Interviewer: The target is an ABM domain-containing protein from Bacteroidota: MVIEYIRYQVELSGREAFLAAYTQAAAQLDASPYCLTYQLSECLEEAGQFILRIEWTSAGEHLDGFRKSDLFPAFFAHVKGFFTSIQEMRHYQFIPLHGKKEPAA

The starting nanobody, numbered sequentially, is: QVQLQESGGGLVQPGGSLRLSCAASGSISRLFIMGWYRQAPGKQRELVAAINSTDLILYADSVKGRFTISRDNAKNTVYLQMNSLKPEDTAVYYCTARRSGSRFEYWGQGTQVTVSS

Backbone model:
């Protein structure tokens, strides 16, 4: 399992279009057997800066499985307008240092 | 400081091919995305193709299927193979680059491509 972080800097005038694009692109992530989770977050300190966190089964399955599948052109068609808004895009090896507390119900 | 040097432009007949090169030098660590823009007389500058450090590629619709962007990391060089050239492809072609986490784009001086019979 690897984690991909994609950081975007989106012009504020394009914020709604960016969110709509990823809402639609999520369908292709949902359909991939190699995508385990995805989360999109916006920076509180700087509006328009986003980070997308995707967990992939492996870097190879992301790059050779998803990116070479028929799902990728459909995914990319939704988000390609923000290609030049990408600030960084990297895979990280999971280090087993994590914790989770259940919220009070 | 990043310097970008374009080469490979010139005059070619319709249907012909050209290969543009862009060599990056200077403080080139962490270059994230490189690409090509073009500007024809009286028109706005437009993106032609871009490639990032993960080999994700974007093409303008007007060149898709005819142009191919590629890179050689050992030479810090990006190429644009232009096939099936049309008079509409006539423009000055600019190489661009941007570092990871930066909004600043570096631009080359441009190379003229002219498609004419």
């Amino acid at each position: 399992m690897v984690i991909e972080y994609i950081r975007y800097q989106v012009e504020l005038s394009g914020r709604e279009a960016f969110l709509a694009a990823y809402t639609q692109a999520a369908a292709q992530l949902d359909a991939s057997p190699y995508c385990l989770t995805y989360q999109l977050s916006e920076c509180l300190e700087e509006a328009g800066q986003f980070i997308l966190r995707i967990e992939w089964t492996s870097a190879g399955e992301h790059l050779d499985g998803f990116r070479k599948s028929d799902l990728f052109p459909a995914f990319f068609a939704h988000v390609k307008g923000f290609f030049t808004s990408i600030q960084e895009m990297r895979h990280y090896q999971f280090i087993p240092l994590h914790g989770k507390k259940e919220p009070a119900a | 400081q990043v310097q970008l040097q374009e080469s490979g432009g010139g005059l070619v007949q319709p249907g012909g091919s050209l290969r543009l090169s862009c060599a990056a030098s200077g403080s080139i660590s962490r270059l994230f995305i490189m690409g090509w823009y073009r500007q024809a007389p009286g028109k706005q500058r437009e993106l032609v193709a871009a490639i990032n450090s993960t080999d994700l590629i974007l093409y303008a619709d007007s060149v898709k299927g005819r142009f191919t962007i590629s890179r050689d990391n050992a030479k810090n060089t990006v190429y644009l193979q232009m096939n099936s050239l049309k008079p509409e492809d006539t423009a000055v072609y600019y190489c661009t680059a941007r570092r990871s986490g930066s909004r600043f784009e570096y631009w080359g001086q441009g190379t003229q491509v002219t498609v004419s019979s």

Designer: All structures and outcomes here are computed, not measured.

Interviewer: Is a mutant with alanine in place of Ile33 and aspartate in place of Leu58 worth synthesizing for tighter binding?

Designer: No, it is predicted to bind worse. Asp58 forms a salt bridge with target Lys80, but CDR1's Ala33 loses isoleucine's packing against target Phe83. Lost hydrophobic contact may outweigh the charge pairing.

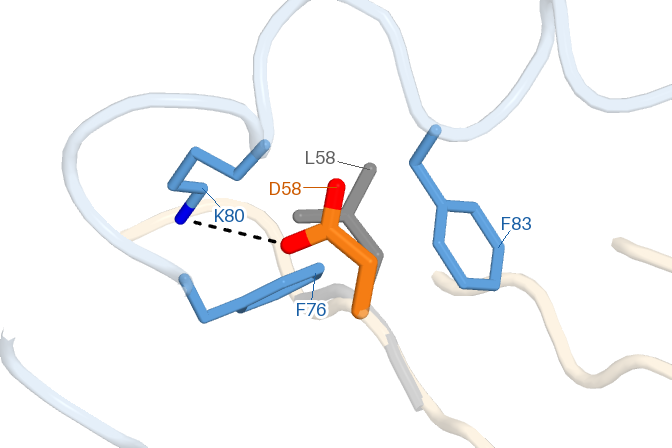
Aspartate (orange) in place of Leu58 (gray), with target Phe76, Lys80 and Phe83 (blue). Dashes in these pictures mark polar contacts in a single prediction; some don't hold up in repeat predictions, and the text doesn't count them.

Interviewer: Would you keep leucine in place of Gly101?

Designer: Keep it; predicted binding improves. This CDR3 position retains its backbone hydrogen bond to target Gln87 and now packs against target Glu88, which glycine has no side chain to reach. This becomes the parent.

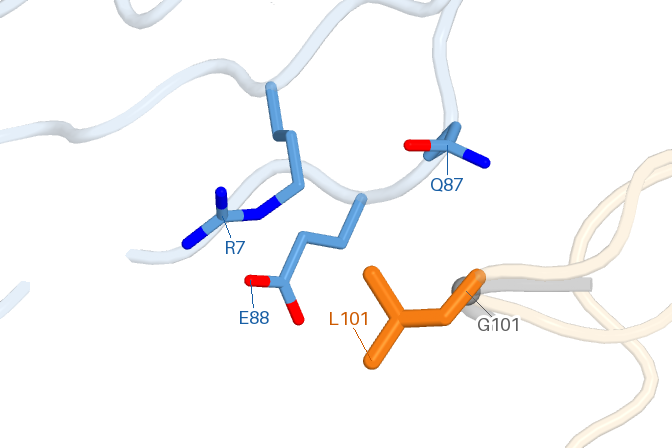
Leucine in place of Gly101, with target Gln87 and Glu88.

Interviewer: With serine in place of Thr54, do we lose affinity?

Designer: No, predicted affinity holds. This CDR2 residue trades one hydrogen bond to target Arg67 for one to target Met89's backbone, apparently an even exchange. The parent stays.

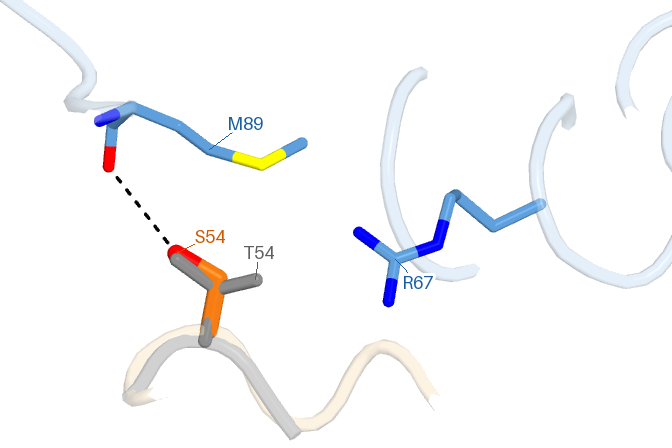
Serine in place of Thr54, with target Arg67 and Met89.

Interviewer: Is it worth making that serine together with leucine in place of Asn52 and asparagine in place of Leu58?

Designer: Yes, tighter binding is predicted, and this becomes the parent. Leu52 extends the packing from target Phe83 to Met89, both hydrophobic. Asn58 retains leucine's contacts and, like binder Tyr59, gains a hydrogen bond to target Lys80. Ser54 loses the bonds to target Arg67. This mutant alone cannot apportion the credit.

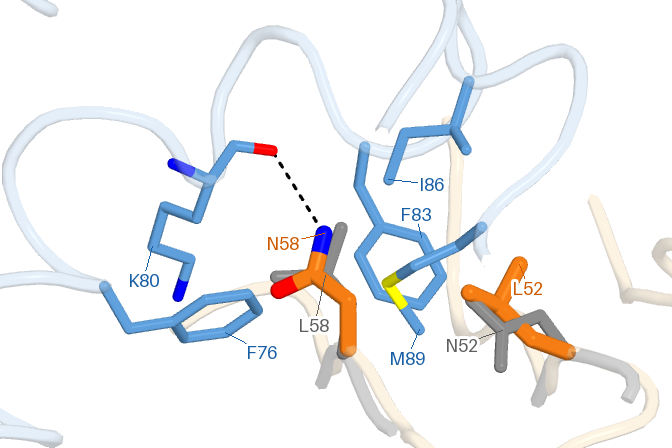
Leucine in place of Asn52 and asparagine in place of Leu58, with target Lys80, Phe83 and Met89.

Interviewer: Keep or drop tryptophan in place of Leu56, threonine in place of Leu101 and asparagine in place of Ser102?

Designer: Drop them; predicted binding suffers badly. Trp56 reaches more of the target's hydrophobic residues but leaves its Arg67. Positions 101 and 102 lose their backbone hydrogen bonds to target Gln87, so a loosened CDR3 may contribute.

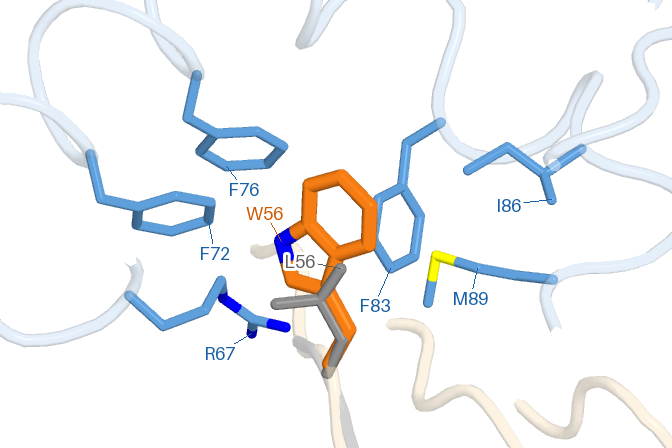
Tryptophan in place of Leu56, with target Arg67, Phe72, Phe76 and Phe83.

Interviewer: Do we lose affinity with phenylalanine in place of Ile33, tryptophan in place of Ala50 and isoleucine in place of Ser54?

Designer: Yes, predicted affinity falls sharply. Trp50 spreads from target Phe83 onto Phe76 and Thr84, while binder positions 33 and 52 lose Phe83, and Ile54 makes no lasting contact. The bulky ring may displace its neighbors.

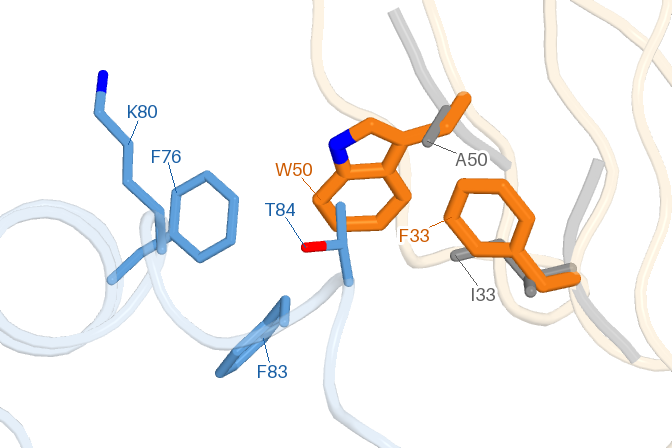
Tryptophan in place of Ala50 and phenylalanine in place of Ile33, with target Phe83 and Thr84.

Interviewer: Is isoleucine in place of both Ser100 and Leu101 worth synthesizing?

Designer: Probably not; predicted binding looks unchanged. Ile101 reproduces leucine's contacts. Ile100 packs against target Glu88 and Arg90, but positions 100 and 102 lose hydrogen bonds to target Gln87, perhaps cancelling that gain.

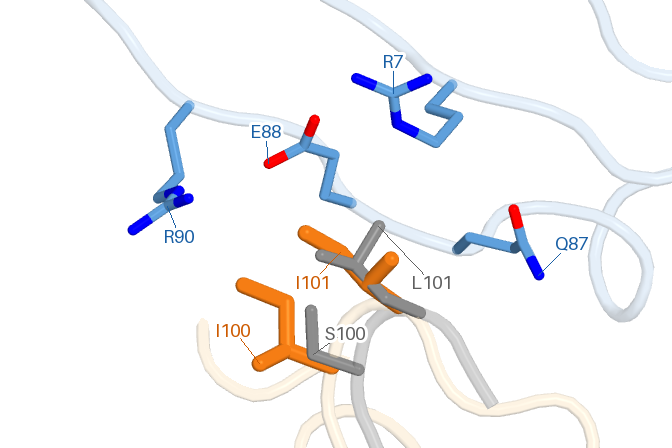
Isoleucine in place of Ser100 and Leu101, with target Gln87, Glu88 and Arg90.

Interviewer: Would you keep asparagine in place of Leu52, valine in place of Ile57 and glycine in place of Ser100?

Designer: Drop them; modelled binding is far weaker. Asn52 loses target Met89, and Gly100 loses serine's hydrogen bond to target Gln87. Position 57 only grazes the target either way, so the other changes are likelier causes.

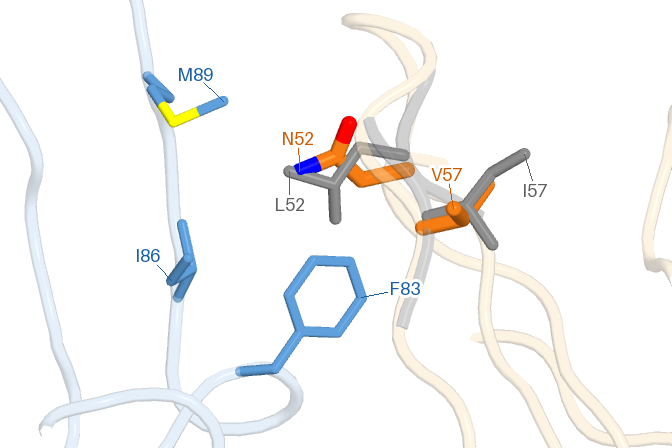
Asparagine in place of Leu52 and valine in place of Ile57, with target Phe83 and Met89.

Interviewer: Does asparagine in place of Leu101 cost affinity?

Designer: No, computed affinity is kept. Its backbone still bonds to target Gln87, and a hydrogen bond replaces the packing against target Glu88. Either kind of contact seems to serve. The parent stays.

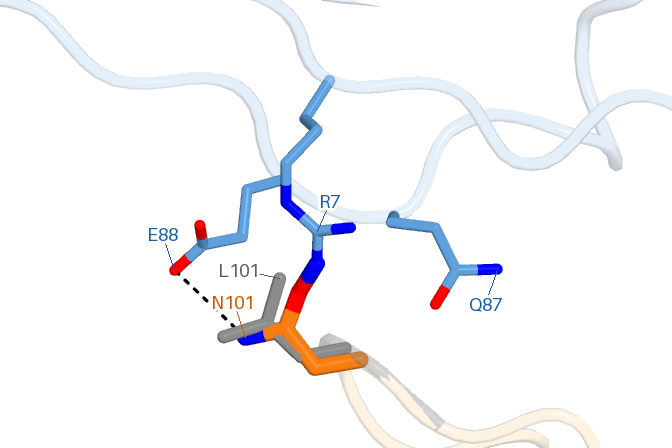
Asparagine in place of Leu101, with target Gln87 and Glu88.

Interviewer: Is isoleucine in place of Ala50 worth making?

Designer: No, it is expected to bind much worse. Ile50 adds contact with target Thr84, but binder Leu47 loses that residue and binder Ile33 loses target Phe83. As with tryptophan, extra bulk here seems to push neighbors off the target.

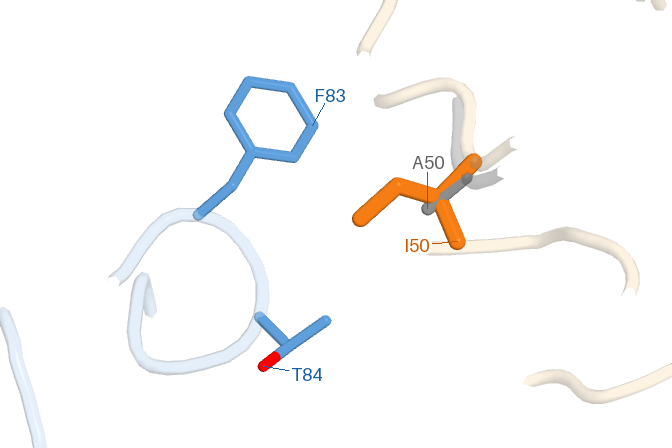
Isoleucine in place of Ala50, with target Phe83 and Thr84.

Interviewer: Keep or drop aspartate in place of Ser53 with arginine in place of Ser100?

Designer: Keep them; predicted binding improves, giving a new parent. Position 53, previously without steady contact, forms a salt bridge with target Arg90, and Arg100 forms one with target Glu88. Together these plausibly outweigh Arg100's closeness to the like-charged target Arg90 and the hydrogen bonds that positions 100 and 102 lose to target Gln87.

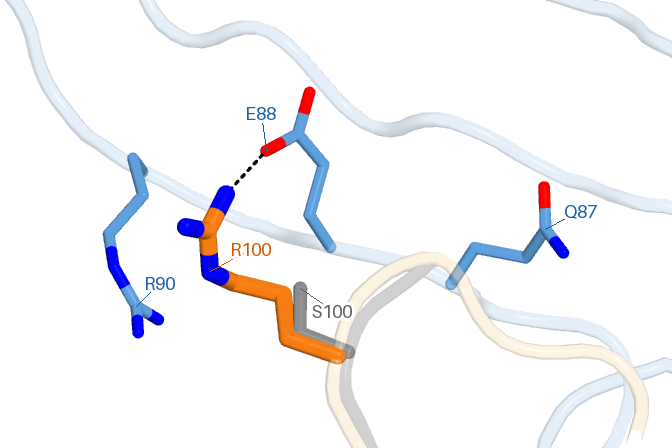
Arginine in place of Ser100, with target Gln87, Glu88 and Arg90.

Interviewer: With tyrosine in place of Leu56, do we lose affinity?

Designer: Yes, predicted affinity falls. Tyrosine retains leucine's packing against target Arg67, Phe72, Phe83 and Met89, and adds a hydrogen bond to target His62. The contacts don't explain the loss.

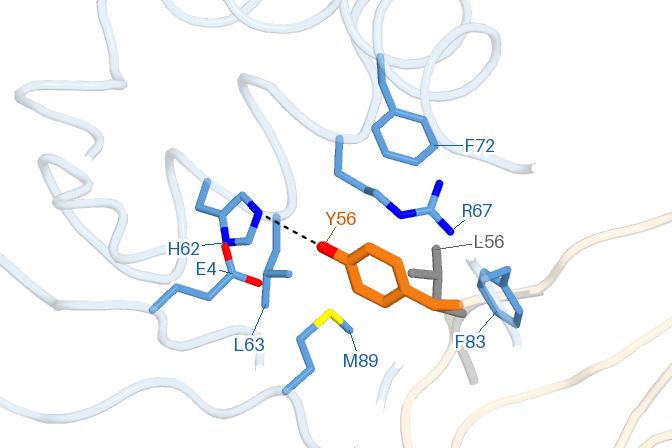
Tyrosine in place of Leu56, with target His62, Arg67, Phe72, Phe83 and Met89.

Interviewer: Is asparagine in place of Leu52 worth synthesizing on its own?

Designer: No, the prediction is weaker binding. Asparagine touches target Phe83 but loses Met89, and binder Ser54's new hydrogen bond to that methionine's backbone apparently cannot compensate. This suggests Leu52 contributed to the earlier gain.

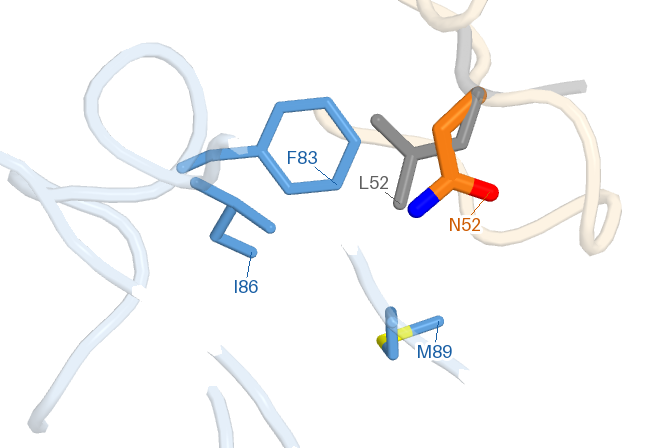
Asparagine in place of Leu52, with target Phe83 and Met89.

Interviewer: Would you keep phenylalanine in place of Leu52?

Designer: Drop it; computed binding suffers greatly. The ring retains target Phe83 and Met89 and adds Ile86, so lost contacts aren't the explanation. It may fit this space less well than leucine.

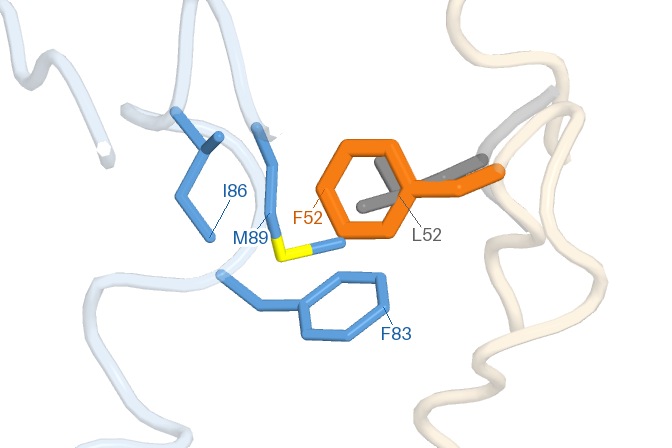
Phenylalanine in place of Leu52, with target Phe83, Ile86 and Met89.

Interviewer: Does phenylalanine in place of Ile33 alone cost affinity?

Designer: No, predicted affinity is kept. Both side chains pack against target Phe83 and Thr84, so this position seems to have room for a ring. The parent stays.

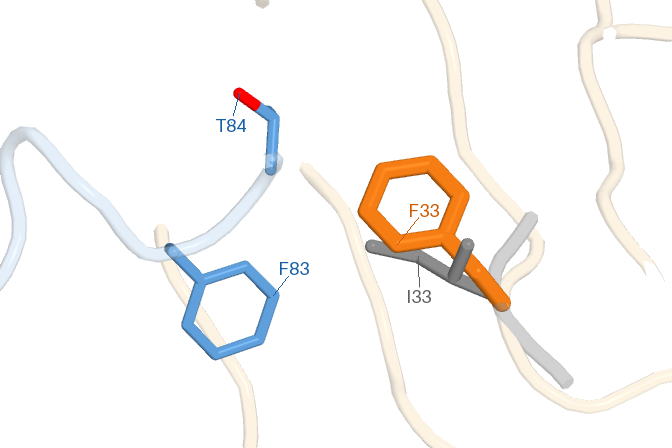
Phenylalanine in place of Ile33, with target Phe83 and Thr84.

Interviewer: Is serine in place of Arg103 worth making?

Designer: Probably not; modelled binding looks unchanged. Serine gives up a hydrogen bond to target Gln9 and a salt bridge with target Glu46, which suggests those contacts add little overall. The parent stays.

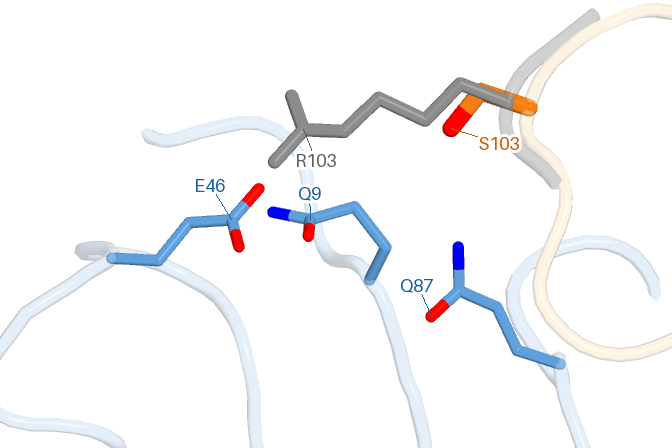
Serine in place of Arg103, with target Gln9, Glu46 and Gln87.

Interviewer: Which design is best overall?

Designer: The one carrying Leu52, Asp53, Ser54, Asn58, Arg100 and Leu101, predicted to bind far better than the start, with a confidently modelled interface: QVQLQESGGGLVQPGGSLRLSCAASGSISRLFIMGWYRQAPGKQRELVAAILDSDLINYADSVKGRFTISRDNAKNTVYLQMNSLKPEDTAVYYCTARRRLSRFEYWGQGTQVTVSS

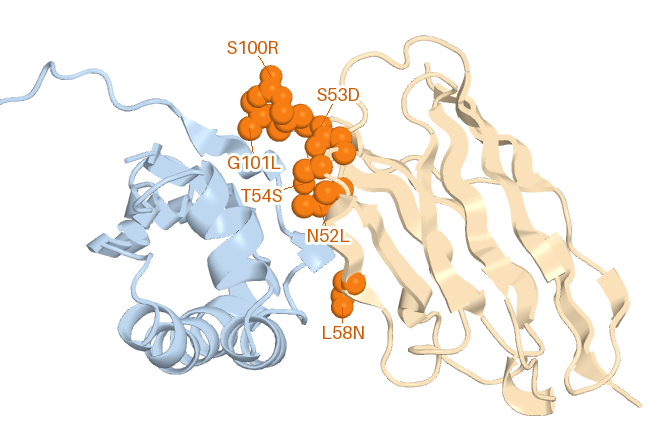
The final complex, target pale blue and binder pale orange, with side chains that differ from the start as orange spheres.

Interviewer: What does this target want from a binder?

Designer: The predictions favor close hydrophobic packing around target Phe83 and Met89: leucine at binder positions 52 and 56, a small alanine at 50, and isoleucine or phenylalanine at 33. Beside that patch, binder Asn58, Tyr59 and Asp61 make polar contacts with target Lys80.

Along the target's strand, they favor a backbone hydrogen bond from binder position 101 to Gln87, with a side chain such as leucine or asparagine reaching Glu88. They also favor binder Asp53 and Arg100 together, opposite target Arg90 and Glu88.

They argue against extra bulk at binder position 50, asparagine or phenylalanine at 52, and tyrosine at 56, even where a larger side chain touches more of the target.